The target was RhlE from Pseudomonadota, an ATP-dependent RNA helicase. Its modelled binding site combined helical surface with a short stretch of strand and the neighbouring loops, and the binder was a nanobody (VHH) of 112 residues.

Target sequence: MYAALPRKRQTLLFSATFSDQIRVLAGLALNDPLTVEVSPRNATATSVKQWLVPVDKKRKEDLFCHLLRKQRWTQVLVFAKTRNGVDQLVERLLAEGVNADGIHGDRPQATRQRALDSFKAREIQVLVATDVAARGLDIDDLPLVVNLDLPIVAEDYVHRIGRTGRAGNKGEAISLVCADEVQLLASIEVLTRQTLPRHEEPDFIPDHRVPMTDASGQVIKKPKKPKKPKENSAKRGLGRWMDSSEAGNAEPTVKAVRKVPSFNGGPRKRKP

Starting nanobody: EVQLVESGGGLVQAGGSLRLSCVASGIKILYSDMAWYRQPPGNERDWVATIYLRNTDYADSVKGRFTVSRDNAKNTLYLQMNSLEPEDTATYYCWDEDNDIWGQGTLVTVSS

All structures and outcomes here came from prediction, and none was confirmed by experiment. Residues are numbered sequentially along each chain, without an antibody numbering scheme.

In the starting model, the nanobody's first binding loop, CDR1, placed Lys28, Leu30 and Tyr31 around target Asp87. In CDR2, Tyr52 reached target Asp101 and Arg114, while Leu53 and Arg54 lay against target Leu94. Framework Asn72 touched target Glu91, and Asp98 of CDR3 formed a salt bridge with target Arg114.

The first step, Asp33 to Gln in CDR1, improved predicted binding. Both side chains only grazed target Arg114, so direct contacts did not explain the gain, although the nanobody shifted on the target. This variant became the working design.

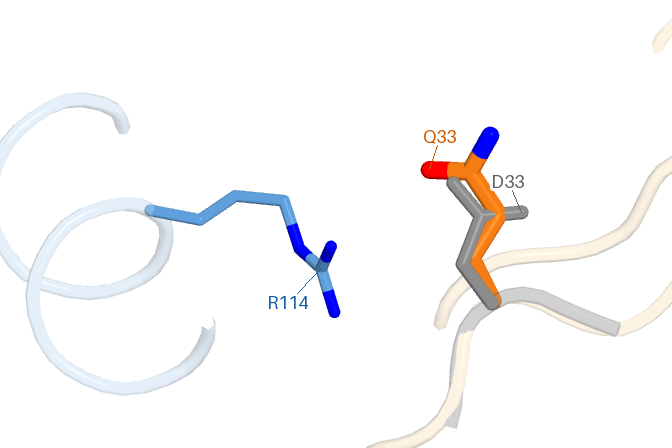
Asp33 to Gln beside target Arg114, with the old side chain in gray, the new one in orange and the target in blue. Each close-up shows one of several predicted models, with close polar atoms joined by dashes; a bond that most other predictions lack is treated as absent in the text.

Glu97 to Lys in CDR3 left predicted binding essentially unchanged. Neither residue held a lasting contact with the target, which may be why a charge reversal mattered so little. The pose moved and binder Gln33 settled against target Arg114, but the replacement was not kept.

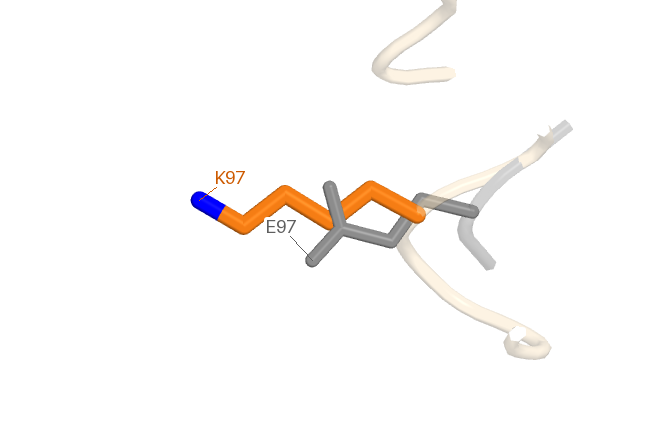
Glu97 to Lys, with no target residue near enough to be drawn.

With Asp98 to Asn, also in CDR3, the modelled interaction got weaker. The aspartate had rested on target Thr111 and paired with Arg114, whereas the neutral amide found no stable partner. As the nanobody moved, its Tyr31 lost packing against target Asp101 and a backbone hydrogen bond to Arg114. New contacts from binder Thr50 to target Pro267 and from binder Asn55 to target Phe263 did not compensate. Since Asn and Asp are nearly the same size, the missing charge was the likely cause, and Asp98 stayed.

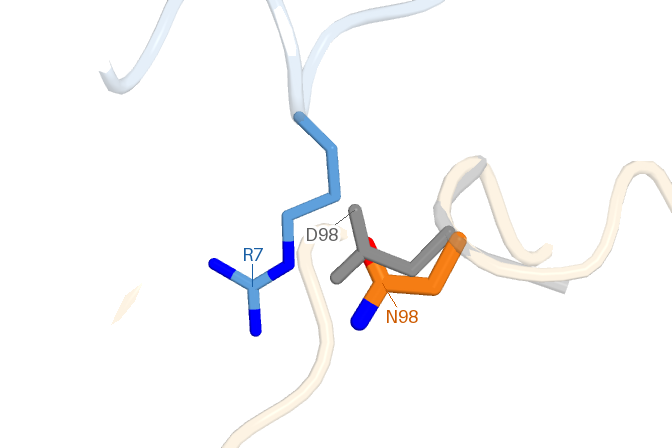
Asp98 to Asn near target Arg7, with the old binder laid onto the new pose.

Tyr52 to Val in CDR2 scored about level with the working design. Tyrosine had hydrogen-bonded to target Asp101 and Arg114 and leaned against the arginine, while valine, in an altered pose, merely brushed Arg114. Those hydrogen bonds therefore seemed dispensable, at least with a branched, nonpolar substitute. The working design kept its tyrosine.

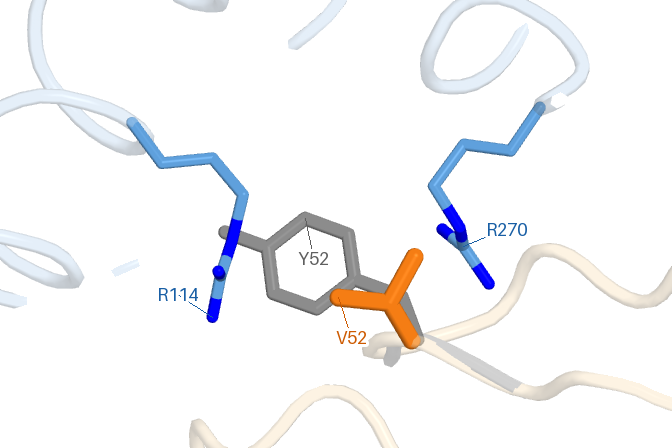
Tyr52 to Val with target Arg114 and Arg270, the old binder superposed on the new pose.

Leu30 to Tyr in CDR1 came out far behind in the prediction and was dropped. Leucine had lain against target Asp87 and Glu91, about one helical turn apart, and the variant could not be placed reliably on the target. The longer, rigid aromatic side chain may have been too large for this spot on the helix.

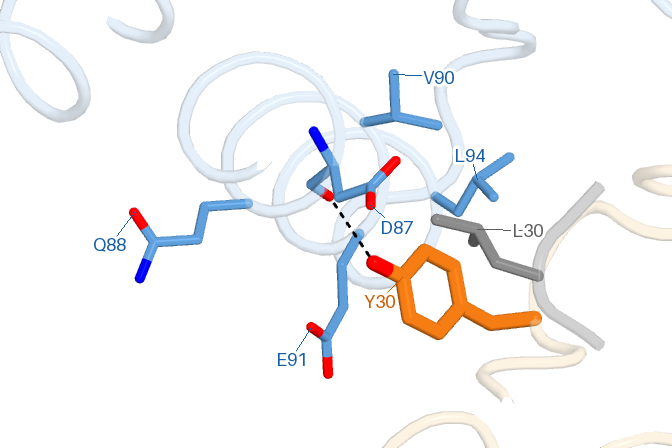
Leu30 to Tyr among target Asp87, Gln88, Val90, Glu91 and Leu94.

The next step, binder Asp98 to Phe, reduced predicted binding. The ring lay against target Thr111 and Arg114 but could not form the salt bridge. In the shifted pose, Arg114 also lost its backbone hydrogen bond with binder Tyr31 and its hydrogen bond with binder Tyr52. Together with the asparagine result, this suggested that neither similar shape nor added packing could stand in for the negative charge, and Asp98 remained.

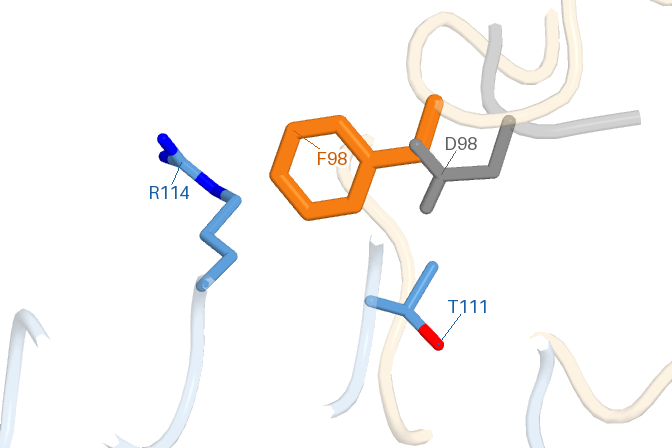
Asp98 to Phe next to target Thr111 and Arg114.

Tyr31 to Phe in CDR1 scored below the working design and was set aside. Although the pose changed, the ring kept its contacts with target Asp87, Val90, Asp101, Gly102 and Arg107, and a backbone hydrogen bond to Arg107 joined the one to Arg114. What disappeared was the hydrogen bond to Asp87. A phenolic hydroxyl is a good donor to a carboxylate, and its removal plausibly accounted for the loss.

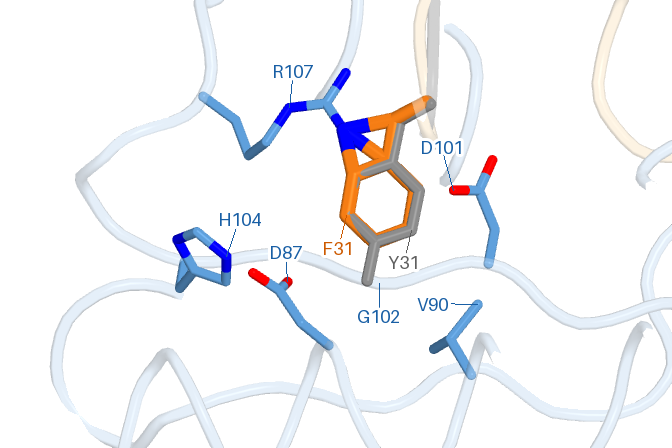
Tyr31 to Phe among target Asp87, Val90, Asp101, Gly102, His104 and Arg107, with the old binder laid onto the new pose.

After Leu53 to Phe in CDR2, the modelled interaction got much weaker. Leucine had fitted against target Leu94 and Asp101, but phenylalanine yielded no trustworthy binding arrangement. Both side chains are hydrophobic, so the difficulty probably lay in the size or flat shape of the ring. Leu53 was retained.

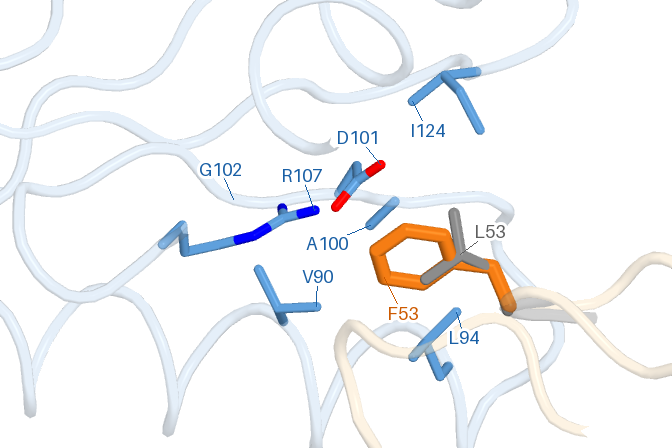
Leu53 to Phe near target Val90, Leu94, Asp101 and Ile124, with the variant laid onto the earlier design's pose.

Binder Tyr52 to Ser sharply reduced predicted binding and was not adopted. Where tyrosine had engaged target Asp101 and Arg114, the serine variant had no well-defined position on the target. Given that valine had been tolerated, a small hydroxyl-bearing side chain appeared to be a poor substitute for nonpolar bulk.

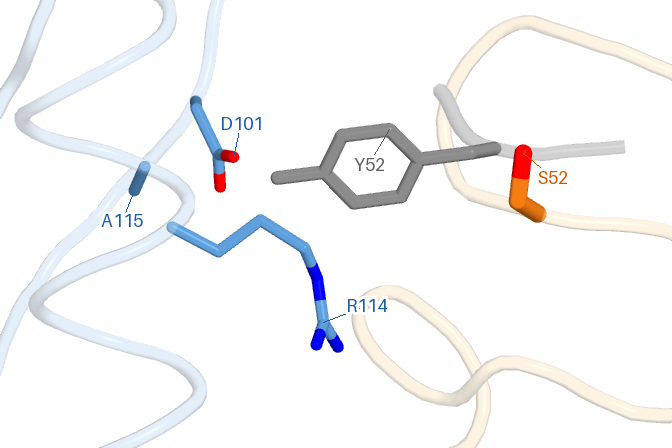
Tyr52 to Ser beside target Asp101, Arg114 and Ala115.

Binder Tyr31 to Ala scored far below the working design. It removed both the hydroxyl that bonded to target Asp87 and the ring that spanned the helix, the strand and Arg107, and no dependable pose remained. The loss exceeded that with phenylalanine, implying that the ring contributed in its own right. Tyr31 stayed in place.

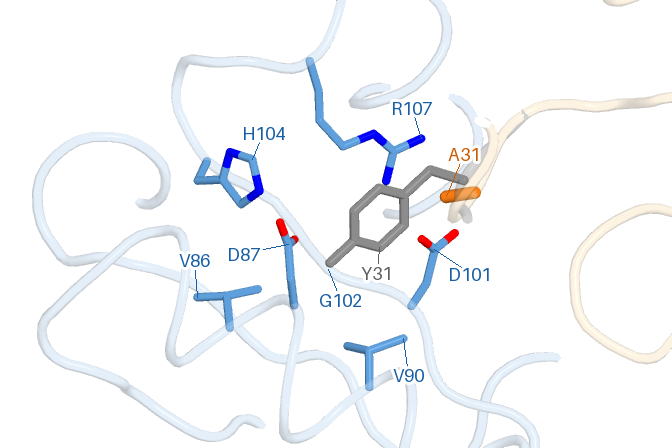
Tyr31 to Ala near target Asp87, Val90, Asp101, Gly102 and Arg107, the variant superposed on the earlier design's pose.

With Tyr52 to Asp, the nanobody fell well behind in the prediction, and the replacement was discarded. The tyrosine's contacts with target Asp101 and Arg114 gave way to an uncertain placement of the whole binder. A carboxylate could in principle pair with the arginine, but it offered little nonpolar surface and may have been repelled by Asp101.

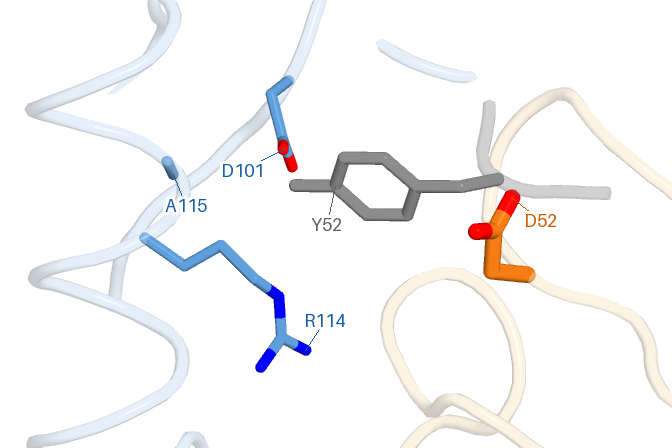
Tyr52 to Asp with target Asp101, Arg114 and Ala115.

Arg54 to Glu in CDR2 made the modelled interaction far weaker and was not kept. Arginine had hydrogen-bonded to the backbone of target Leu94 and lain along Leu94, Gly97 and Val98, whereas the glutamate variant could not be docked with any certainty. Backbone carbonyls at the end of a helix tend to disfavor a nearby negative charge, which offered one possible explanation.

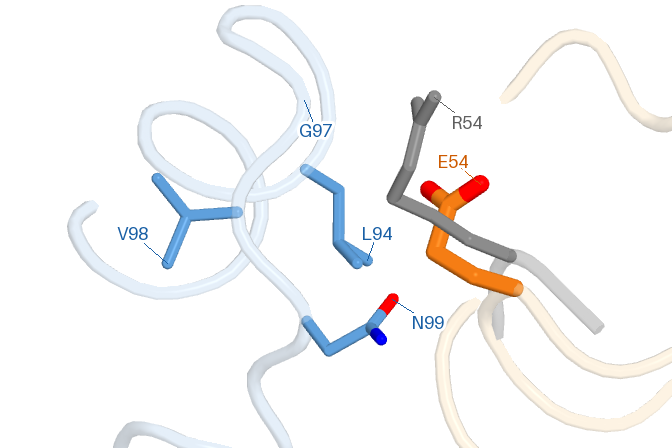
Arg54 to Glu beside target Leu94, Gly97, Val98 and Asn99.

For binder Tyr52 to Ala, predicted binding was greatly reduced, so the tyrosine remained. A methyl group replaced the side chain that had reached target Asp101 and Arg114, and the model found no convincing pose. Because alanine added no charge or polarity, the contrast with valine pointed to a minimum requirement for bulk.

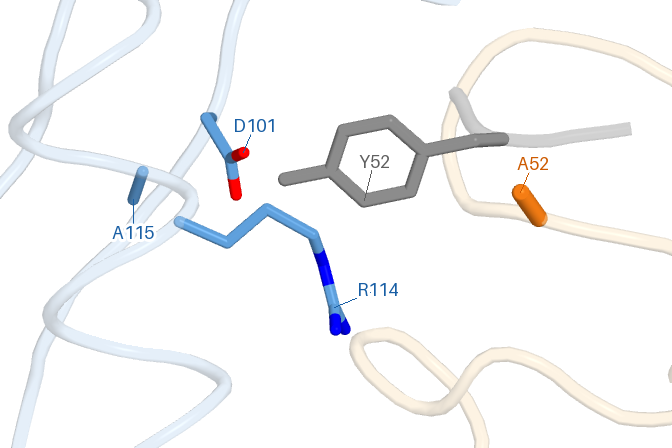
Tyr52 to Ala near target Asp101, Arg114 and Ala115.

Binder Arg54 to Val came out ahead in the prediction. Valine gave up the hydrogen bond to the backbone of target Leu94, but in an adjusted pose it kept the packing against Leu94, Gly97 and Val98 and also reached Asn99. A positive charge was evidently unnecessary, and a compact nonpolar group seemed to suit this edge of the site better than arginine or glutamate. Val54 joined Gln33 in the working design.

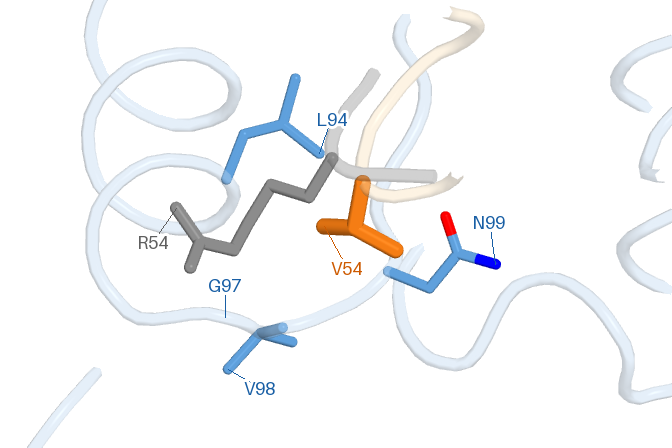
Arg54 to Val with target Leu94, Gly97, Val98 and Asn99, the old binder laid onto the new pose.

On this background, binder Tyr52 to Glu scored far below the working design and was rejected. Tyrosine had still packed against target Arg114 and hydrogen-bonded to it, while glutamate left the complex without a reliable geometry. Its greater reach compared with aspartate brought no rescue, consistent with a need for nonpolar bulk at this position.

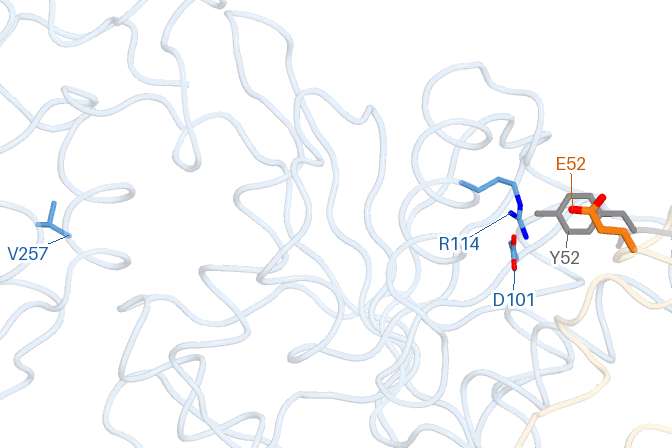
Tyr52 to Glu near target Asp101, Arg114 and Val257.

With Ser32 to Ala in CDR1, the modelled interaction got stronger, and the replacement was carried forward. Neither residue made a persistent contact with the target. As the pose shifted, binder Asn72 gained a hydrogen bond to target Glu91, and binder Val54 lost its contact with target Leu94. The benefit was presumably indirect, perhaps arising from how the loop was seated.

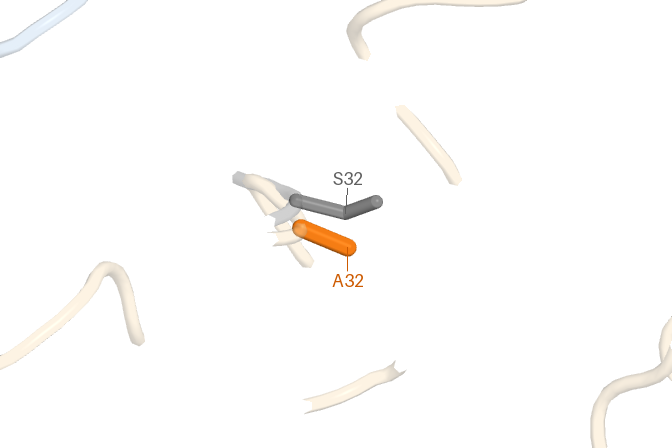
Ser32 to Ala, with the old binder laid onto the new pose and no target residue close enough to be drawn.

The best design overall combined Ser32 to Ala, Asp33 to Gln and Arg54 to Val. It scored far above the starting nanobody, and its interface was predicted with moderate confidence.

Final nanobody: EVQLVESGGGLVQAGGSLRLSCVASGIKILYAQMAWYRQPPGNERDWVATIYLVNTDYADSVKGRFTVSRDNAKNTLYLQMNSLEPEDTATYYCWDEDNDIWGQGTLVTVSS

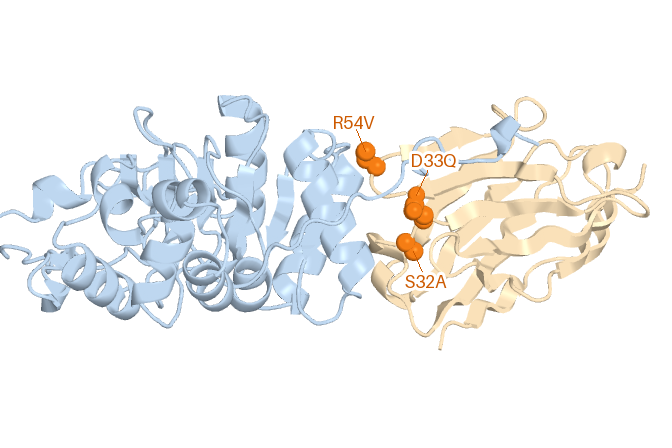
The whole final complex, with the target in pale blue, the binder in pale orange and the side chains that differ from the start as orange spheres.

For this face of RhlE, the predictions favored a binder with tyrosine at position 31, its ring spread across the site and its hydroxyl bonded to target Asp87. They favored leucines at binder positions 30 and 53 against the helix running from target Asp87 to Leu94. Target Arg114 was well served by a negative charge at binder position 98 and by nonpolar bulk at 52, where tyrosine and valine fared alike. Around this core, the preferred binder residues were a compact valine at 54, alanine at 32 and neutral glutamine at 33. Binder Lys28 and Asn72 supplied polar contacts to target Asp87 and Glu91, although neither was varied. In the binder, the predictions argued against aromatic rings at 30 or 53, trimming Tyr31, removing the charge at 98, very small or acidic side chains at 52, and glutamate at 54.